Researcher: The target is the Fido domain-containing protein from Candidatus Uhrbacteria: MSNLWYPNFEELNEWVEFLQKDVVGTIFLPPNLNQTWITCMLRCFQLTAIHPDGQDLFQTAARLFYKIVKNHVLVDGNKRSAVICTFYFFIENHQYLLIPPEEMYLLAIEIASSPGSEFMDVMIQNLSEVFQKNTKFSL

The starting minibinder is: MRRRRRRRRRRRRRKLEFLVELAKEVAEVESALEESRGDPEKYERAYEGFVESRDENRERQEEFVESP

This is the structural model for those sequences.
Amino acid sequence: MSNLWYPNFEELNEWVEFLQKDVVGTIFLPPNLNQTWITCMLRCFQLTAIHPDGQDLFQTAARLFYKIVKNHVLVDGNKRSAVICTFYFFIENHQYLLIPPEEMYLLAIEIASSPGSEFMDVMIQNLSEVFQKNTKFSL
Amino acid sequence: MRRRRRRRRRRRRRKLEFLVELAKEVAEVESALEESRGDPEKYERAYEGFVESRDENRERQEEFVESP
């Protein structure tokens, strides 16, 4: 049984530096917020990794996505961050998520608009099933 | 092994570039929907436009996975 990949600080920082090579990237994440973004996202990955189903790829990805959006871990950019971190999680765990980022953002809107945490388990399970139906193994 | 290191760097760069392109695409969606905030008909039209394009976008992602 193989362990799932989870990022460390250096990996997230490397992507952030790559992102910010052009101006669109600095709109996605203003450089003065880099450390806050990295530490917040790293915390979300770490909390997800220790969850009892943290070795189930699709449950973990769904929980990560839900938690970043719903828990308002950032002042701004929770939805777009959740989308990107989920794609990152999948590709490093040898899966391609085939859901377009536009569709993923719409899913994030649905999560943000949902009633409180009492629906969390159902929404995470539904997301897990959507992700499972829309991935391909990657080399 | 220089050759092995070079291949790993190339694959990693491809992954990072892919994620950067996705970040740009999601920022475009966010911007479009923010422009239609407060106008339900405009918002619904933008939403439907994104749904209509999903098959093409999924095909593009599949082609990326299979490219060298």

Modeller: Nothing here is measured; the structures and all effects on binding are a model's predictions.

Researcher: What happens with L22Y and Y47A in the binder?

Modeller: The mutant is predicted to bind worse, so the start remains the incumbent. In the binder's first helix, Tyr22 keeps leucine's contacts with target Phe87 and Pro101, reaches Val83 and Pro100, and hydrogen-bonds to the target backbone. In its second helix, Ala47 loses tyrosine's packing against target Leu106. Either that loss or the bulkier ring at 22 could be responsible.

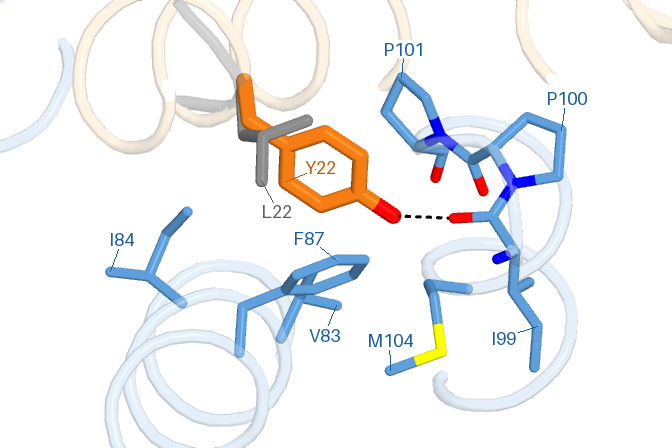
L22Y beside target Val83, Phe87 and Pro101, with the old side chain gray, the new one orange and target residues blue. The close-ups each come from a single predicted structure, whose polar contacts are dashed; the discussion ignores those that don't recur across predictions.

Researcher: And L22M?

Modeller: This one is predicted to bind better and becomes the incumbent. Met22 touches the same target residues, Phe87 and Pro101, while binder Phe18 gains Phe87 and binder Leu19 gains Ile91. An unbranched, flexible chain may let the helix settle more comfortably there.

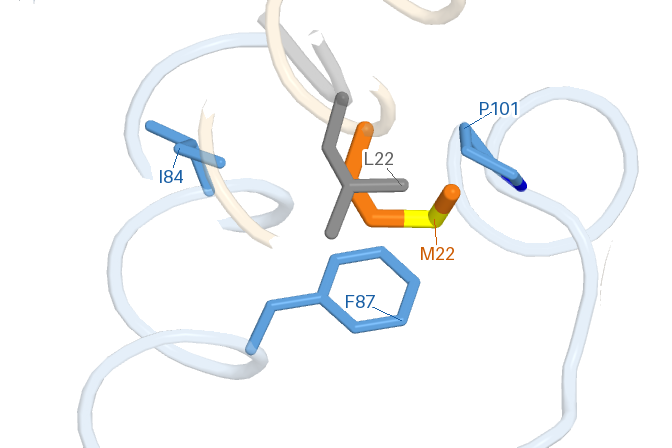
L22M with target Ile84, Phe87 and Pro101.

Researcher: What about R54A and Q61E, in the second helix?

Modeller: Predicted binding is worse, and neither is kept. Ala54 touches target Pro100 where arginine lay against Glu103. Glu61 still meets target Leu98 but loses glutamine's hydrogen bonds to the backbone of Leu97 and Ile99, plausibly because glutamate has no hydrogen to donate.

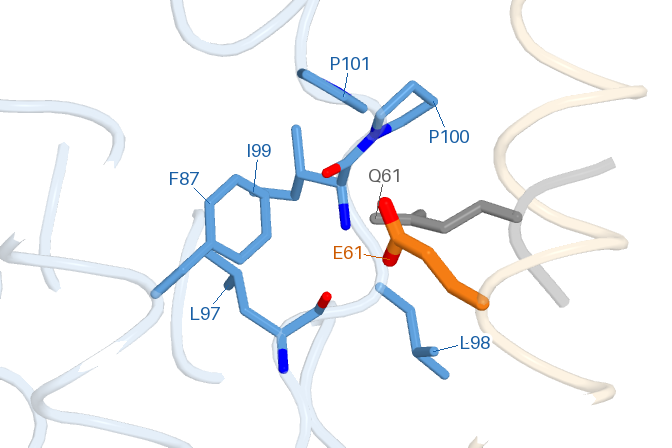
Q61E beside target Leu97, Leu98 and Ile99.

Researcher: How do F18V and V26R fare?

Modeller: They are predicted to bind far worse and are dropped. The mutant has no reliable placement, so only the old contacts offer clues. Binder Phe18 covers target Phe87 and Tyr96, and binder Val26 sits against Arg80, Val83 and Tyr105. Valine may be too small for the first site, while arginine could crowd the second and repel Arg80.

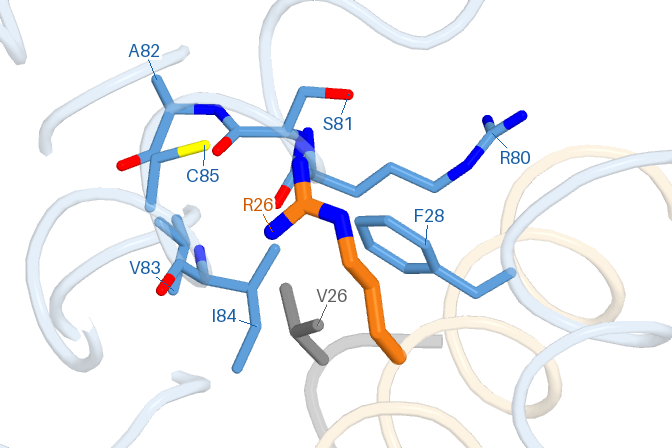
V26R laid onto the earlier pose, near target Phe28, Arg80 and Val83.

Researcher: What do F50P and R58K do?

Modeller: The mutant is predicted to bind worse, with a shifted pose, so the incumbent stays. Binder Phe50's packing on target Glu102 disappears, as do binder Arg58's contact with Pro100 and its hydrogen bonds to Asn134 and the Leu98 backbone. Proline may disrupt the second helix, though its effect cannot be separated from lysine's.

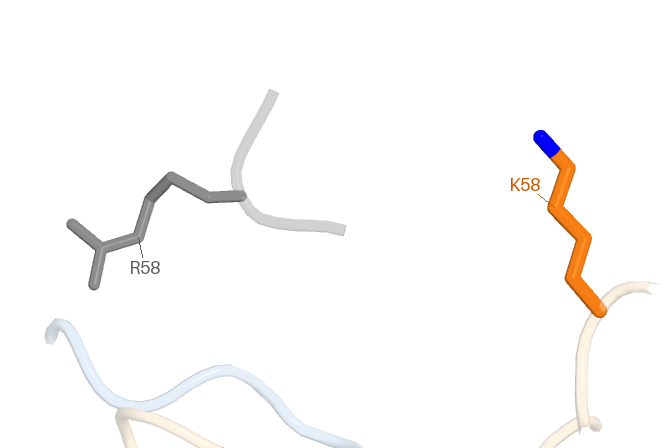
R58K with the old binder laid onto the new pose and no target residue near enough to draw.

Researcher: Suppose we combine R11K, K15E and Q61E?

Modeller: That is predicted to bind worse and is set aside. Binder Lys11 and Glu15 keep the old contacts with target Leu139 and Ile91, respectively, and both reach Ser138. Glu61 again forfeits the backbone hydrogen bonds, making it a suspect, though it is not tested alone.

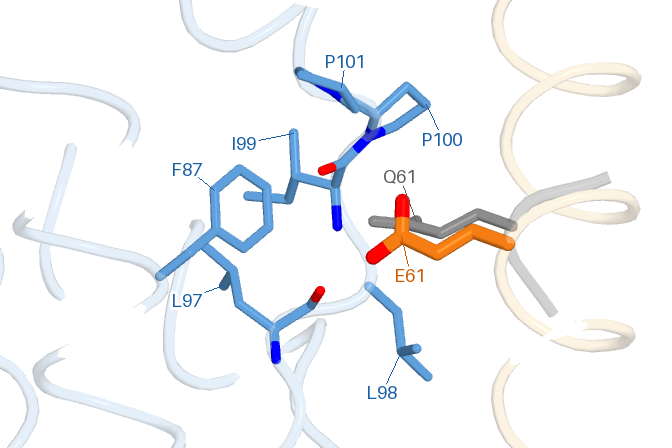
Q61E near target Leu97, Leu98 and Ile99.

Researcher: How about L19E, Y47L and V65W?

Modeller: Binding is predicted to be far worse, with no dependable pose, and all are rejected. In the incumbent, binder Leu19 nestles among target Phe87, Tyr88 and Ile91, where burying a charge would probably be costly. The other swaps alter the residues facing target Leu106 and Tyr96 and may contribute.

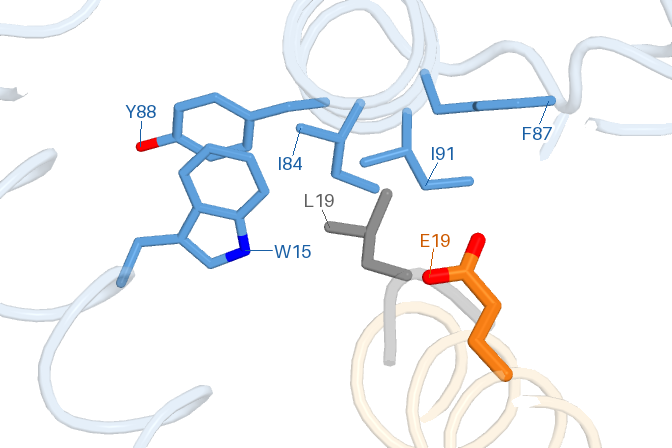
L19E laid onto the earlier pose, among target Trp15, Phe87, Tyr88 and Ile91.

Researcher: And F18L with K24R?

Modeller: The pair is predicted to bind worse, leaving the incumbent in place. Binder Arg24 keeps lysine's contact with target Val24 and adds a salt bridge to Asp22. But binder Leu18 only grazes target Ile91 and Tyr96, where phenylalanine rested on Phe87 and Tyr96. This aromatic patch seems to suit a broad ring.

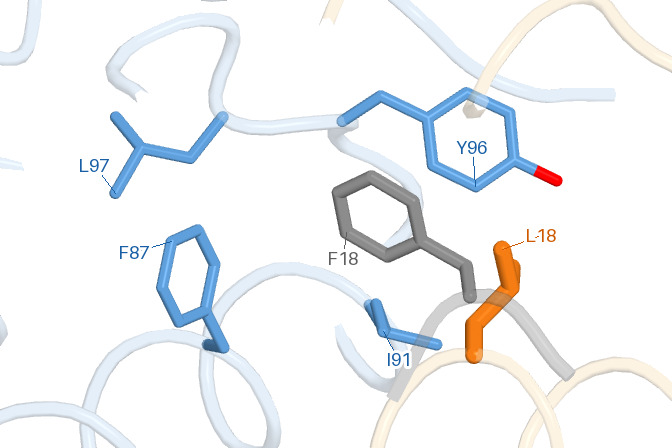
F18L facing target Phe87, Ile91 and Tyr96.

Researcher: What comes of M22Q and N57S?

Modeller: Together they are predicted to bind better, and both enter the incumbent. Gln22, unbranched near the backbone like methionine, retains target Phe87 and Pro101. Ser57 keeps asparagine's contact with target Pro100 and hydrogen-bonds to Glu102, as binder Ser53 now does too. Small hydroxyl groups may suit that acid, but neither swap can take sole credit.

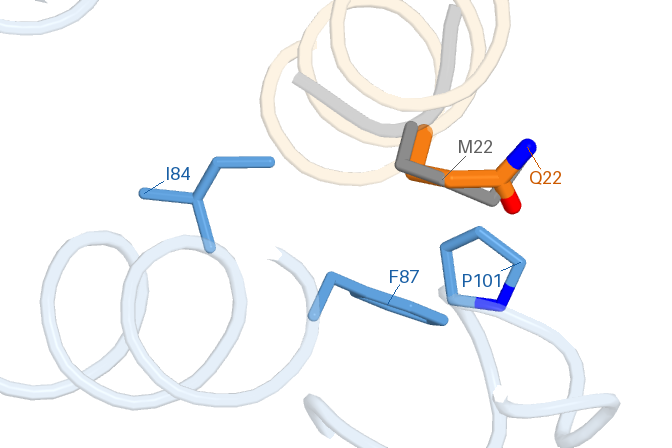
M22Q with target Ile84, Phe87 and Pro101.

Researcher: What about E25V, V29M and E30D?

Modeller: This mutant is predicted to bind better and takes over as incumbent. Binder Val25 removes a negative charge from beside target Glu102, packing against it and Pro101. The longer Met29 adds target Leu106 to valine's contacts with Glu102 and Tyr105. Asp30 preserves the salt bridge to target Arg80 and the hydrogen bond to Tyr105. Less repulsion and fuller packing could both help.

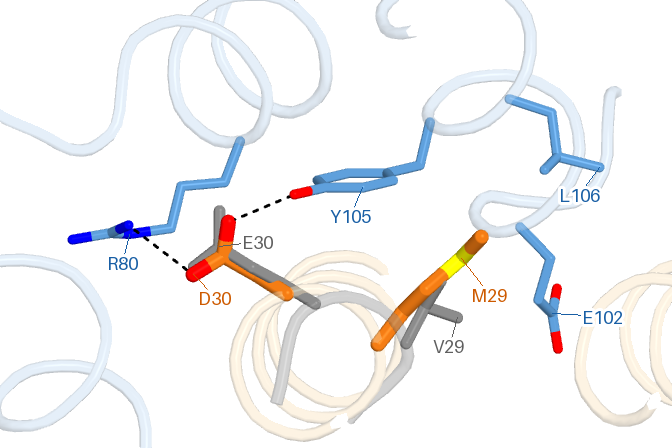
E30D and V29M with target Arg80, Glu102, Tyr105 and Leu106.

Researcher: How do K15L, K24V and M29L compare?

Modeller: They are predicted to bind worse and are not kept. The new side chains at binder positions 15 and 24 still touch target Ile91 and Val24, respectively, but Leu29 no longer reaches Leu106. Binder Phe18 also loses target Phe87 and Tyr96, so the cost may be spread out.

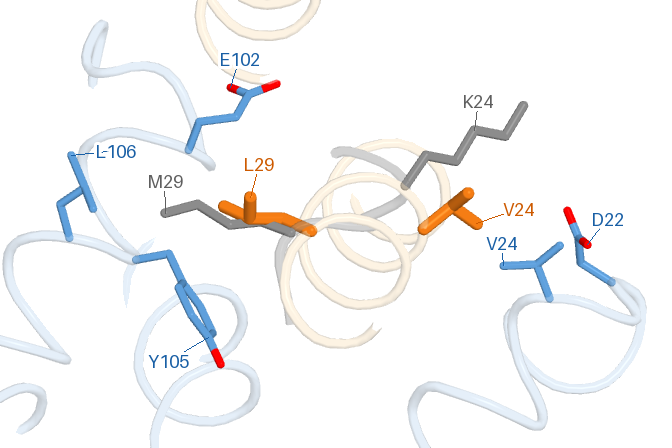
M29L and K24V with target Val24, Glu102, Tyr105 and Leu106.

Researcher: And R11Q with L19T?

Modeller: Predicted binding is about the same, so the incumbent stands. Binder Gln11 lets go of target Leu139. Binder Thr19 gives up Phe87 and Ile91 but stays against Trp15 and Tyr88, and hydrogen-bonds to Trp15. That bond may offset the lost packing, suggesting that the site tolerates an uncharged polar group.

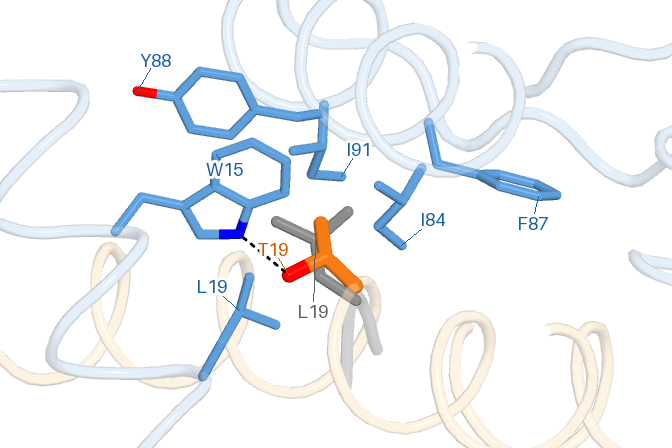
L19T among target Trp15, Phe87, Tyr88 and Ile91.

Researcher: What happens with M29Q, L33M and R58Y?

Modeller: The trio is predicted to bind worse and is discarded. Binder Gln29 misses target Leu106, while Met33 rests on Tyr105 as leucine does. Binder Tyr58 still packs on target Leu98 and Pro100 but lacks arginine's hydrogen bonds to Leu98 and Asn134. Both replacements for Met29 lose Leu106, hinting that its reach matters.

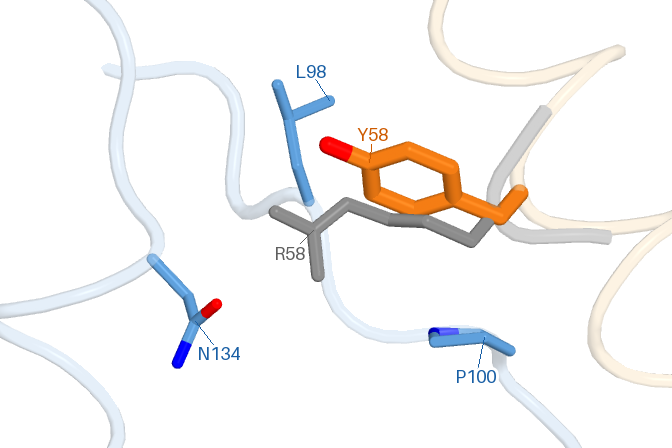
R58Y beside target Leu98, Pro100 and Asn134.

Researcher: How about K24W, R58L and E66R?

Modeller: There is little predicted change, and none is adopted. Binder Trp24 touches target Val24, as lysine does. Leu58 retains only target Leu98, and Arg66 loses glutamate's salt bridge to target Lys136. The contacts don't explain why these losses cost so little, but binder Arg58's hydrogen bonds appear dispensable here.

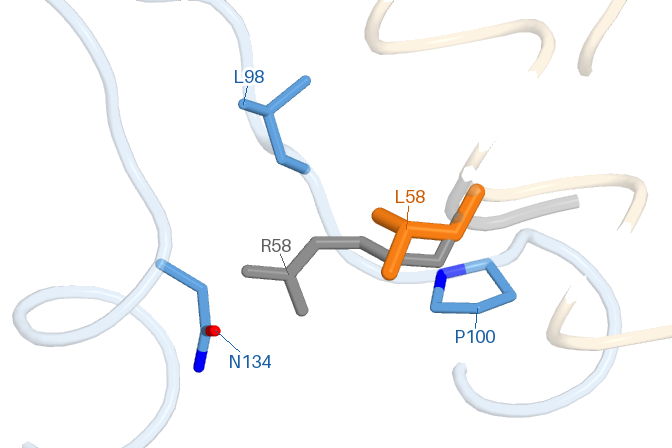
R58L beside target Leu98, Pro100 and Asn134.

Researcher: What do V25W, Y47F and R54I give?

Modeller: A mutant predicted to bind worse, so the incumbent holds. Binder Trp25 keeps target Pro101 but loses Glu102, and Phe47 preserves the contact with Leu106. Ile54 still packs on target Pro100 and Glu103 but cannot form arginine's salt bridge, though binder Arg58 picks one up with Glu103. That rearrangement or tryptophan's bulk may be the cost.

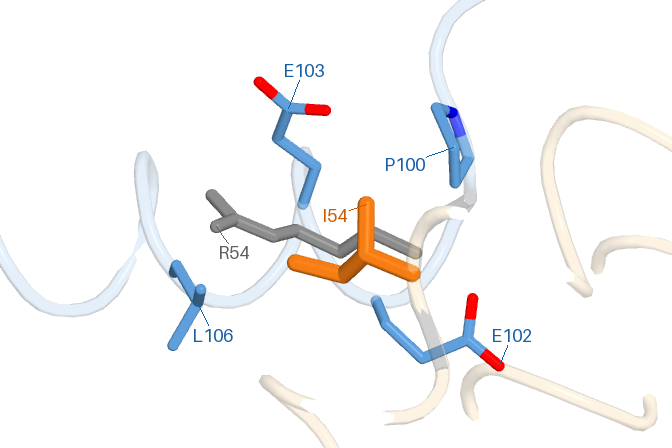
R54I with target Pro100, Glu102 and Glu103.

Researcher: And L33R?

Modeller: It is predicted to bind worse and is dropped. Binder Arg33 keeps leucine's contact with target Tyr105 and adds Ile109, but brings a positive charge close to Lys79. Repulsion probably outweighs the added packing.

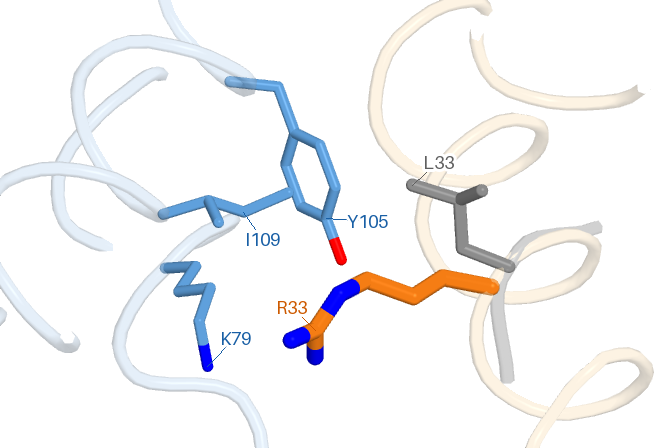
L33R near target Lys79, Tyr105 and Ile109.

Researcher: What about Q61N with E66R?

Modeller: The prediction is essentially unchanged, as is the incumbent. The shorter Asn61 still touches target Leu98 but loses the hydrogen bond to the Ile99 backbone, and Arg66 again gives up target Lys136. Neither link seems essential, so any penalty from Glu61 may owe more to its charge than to lost bonds.

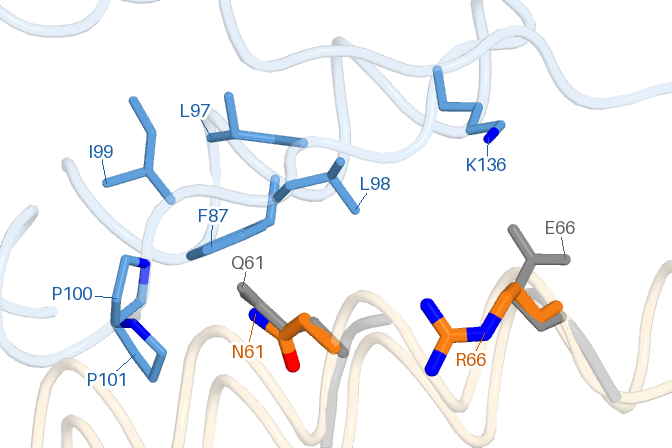
Q61N and E66R with target Leu98, Ile99 and Lys136.

Researcher: How do K24E, S53Q and F64L fare?

Modeller: They are predicted to bind about as well and are not carried forward. Binder Glu24 leaves target Val24 and only brushes Asp22, while Leu64 loses the ring's contact with Tyr96. Binder Gln53 keeps serine's hydrogen bond to target Glu102 and also packs against it. The lost contacts may be peripheral, or offset by that gain.

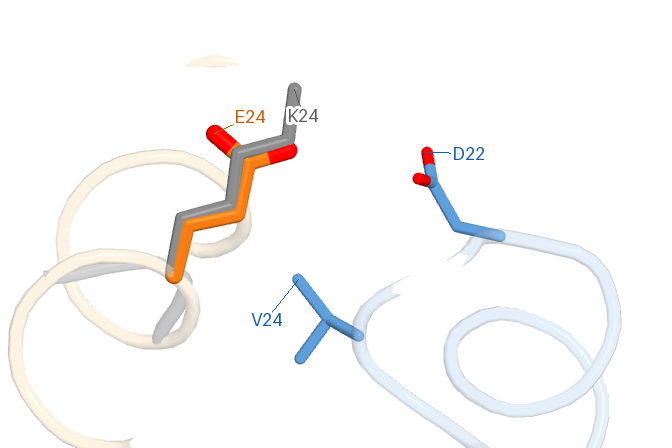
K24E near target Asp22 and Val24.

Researcher: And L16Q?

Modeller: No real difference in binding is predicted, so the incumbent keeps leucine. Binder Gln16 lies against target Phe18 just as Leu16 does, suggesting that this contact needs no strongly hydrophobic side chain.

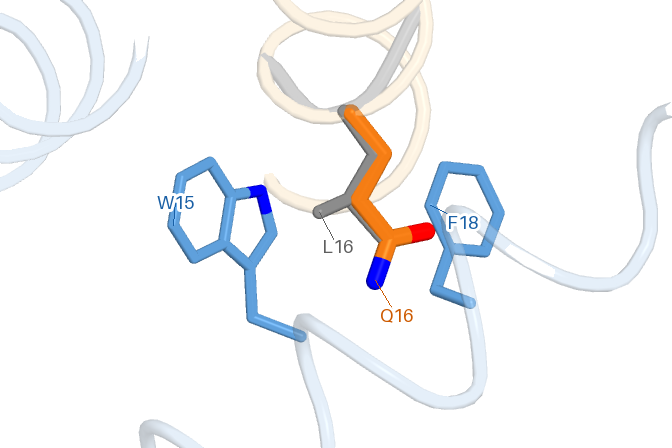
L16Q beside target Trp15 and Phe18.

Researcher: Which design is best overall?

Modeller: The incumbent, carrying L22Q, E25V, V29M, E30D and N57S, is predicted to bind far better than the start, with a confidently modelled interface.

Its sequence is: MRRRRRRRRRRRRRKLEFLVEQAKVVAEMDSALEESRGDPEKYERAYEGFVESRDESRERQEEFVESP

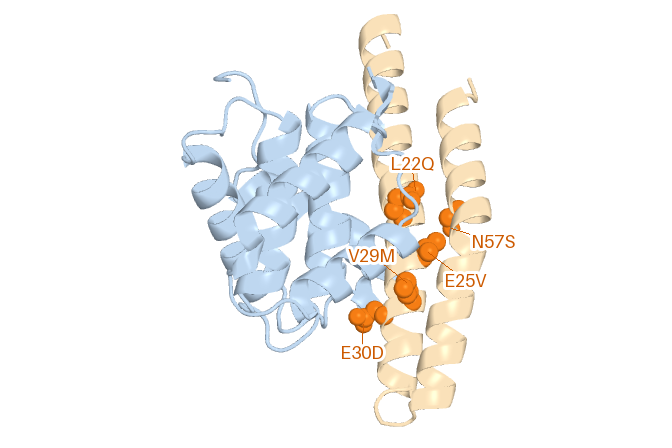
The final complex, with the target pale blue, the binder pale orange and side chains that differ from the start as orange spheres.

Researcher: What does this target want from a binder?

Modeller: Most swaps come in groups, so individual preferences are inferences. Along the binder's first helix, the predictions favor an aromatic ring at 18 and an uncharged residue at 19, against the target patch around Phe87, Tyr88, Ile91 and Tyr96. They favor flexible methionine or glutamine at 22, compact valines at 25 and 26, and methionine at 29 to reach target Leu106. An acid at 30 pairs with target Arg80, and leucine at 33 rests on Tyr105.

Along the second helix, they favor retaining Tyr47 and Phe50, hydrogen-bond donors at 53 and 57 for target Glu102, arginine at 54 for target Glu103, and a neutral amide at 61. Binder positions 11, 16, 24, 64 and 66 look more forgiving.

The predictions argue against negative charge at binder positions 19, 25 and 61, arginine at 26 or 33, a smaller side chain at 18, and proline within the second helix.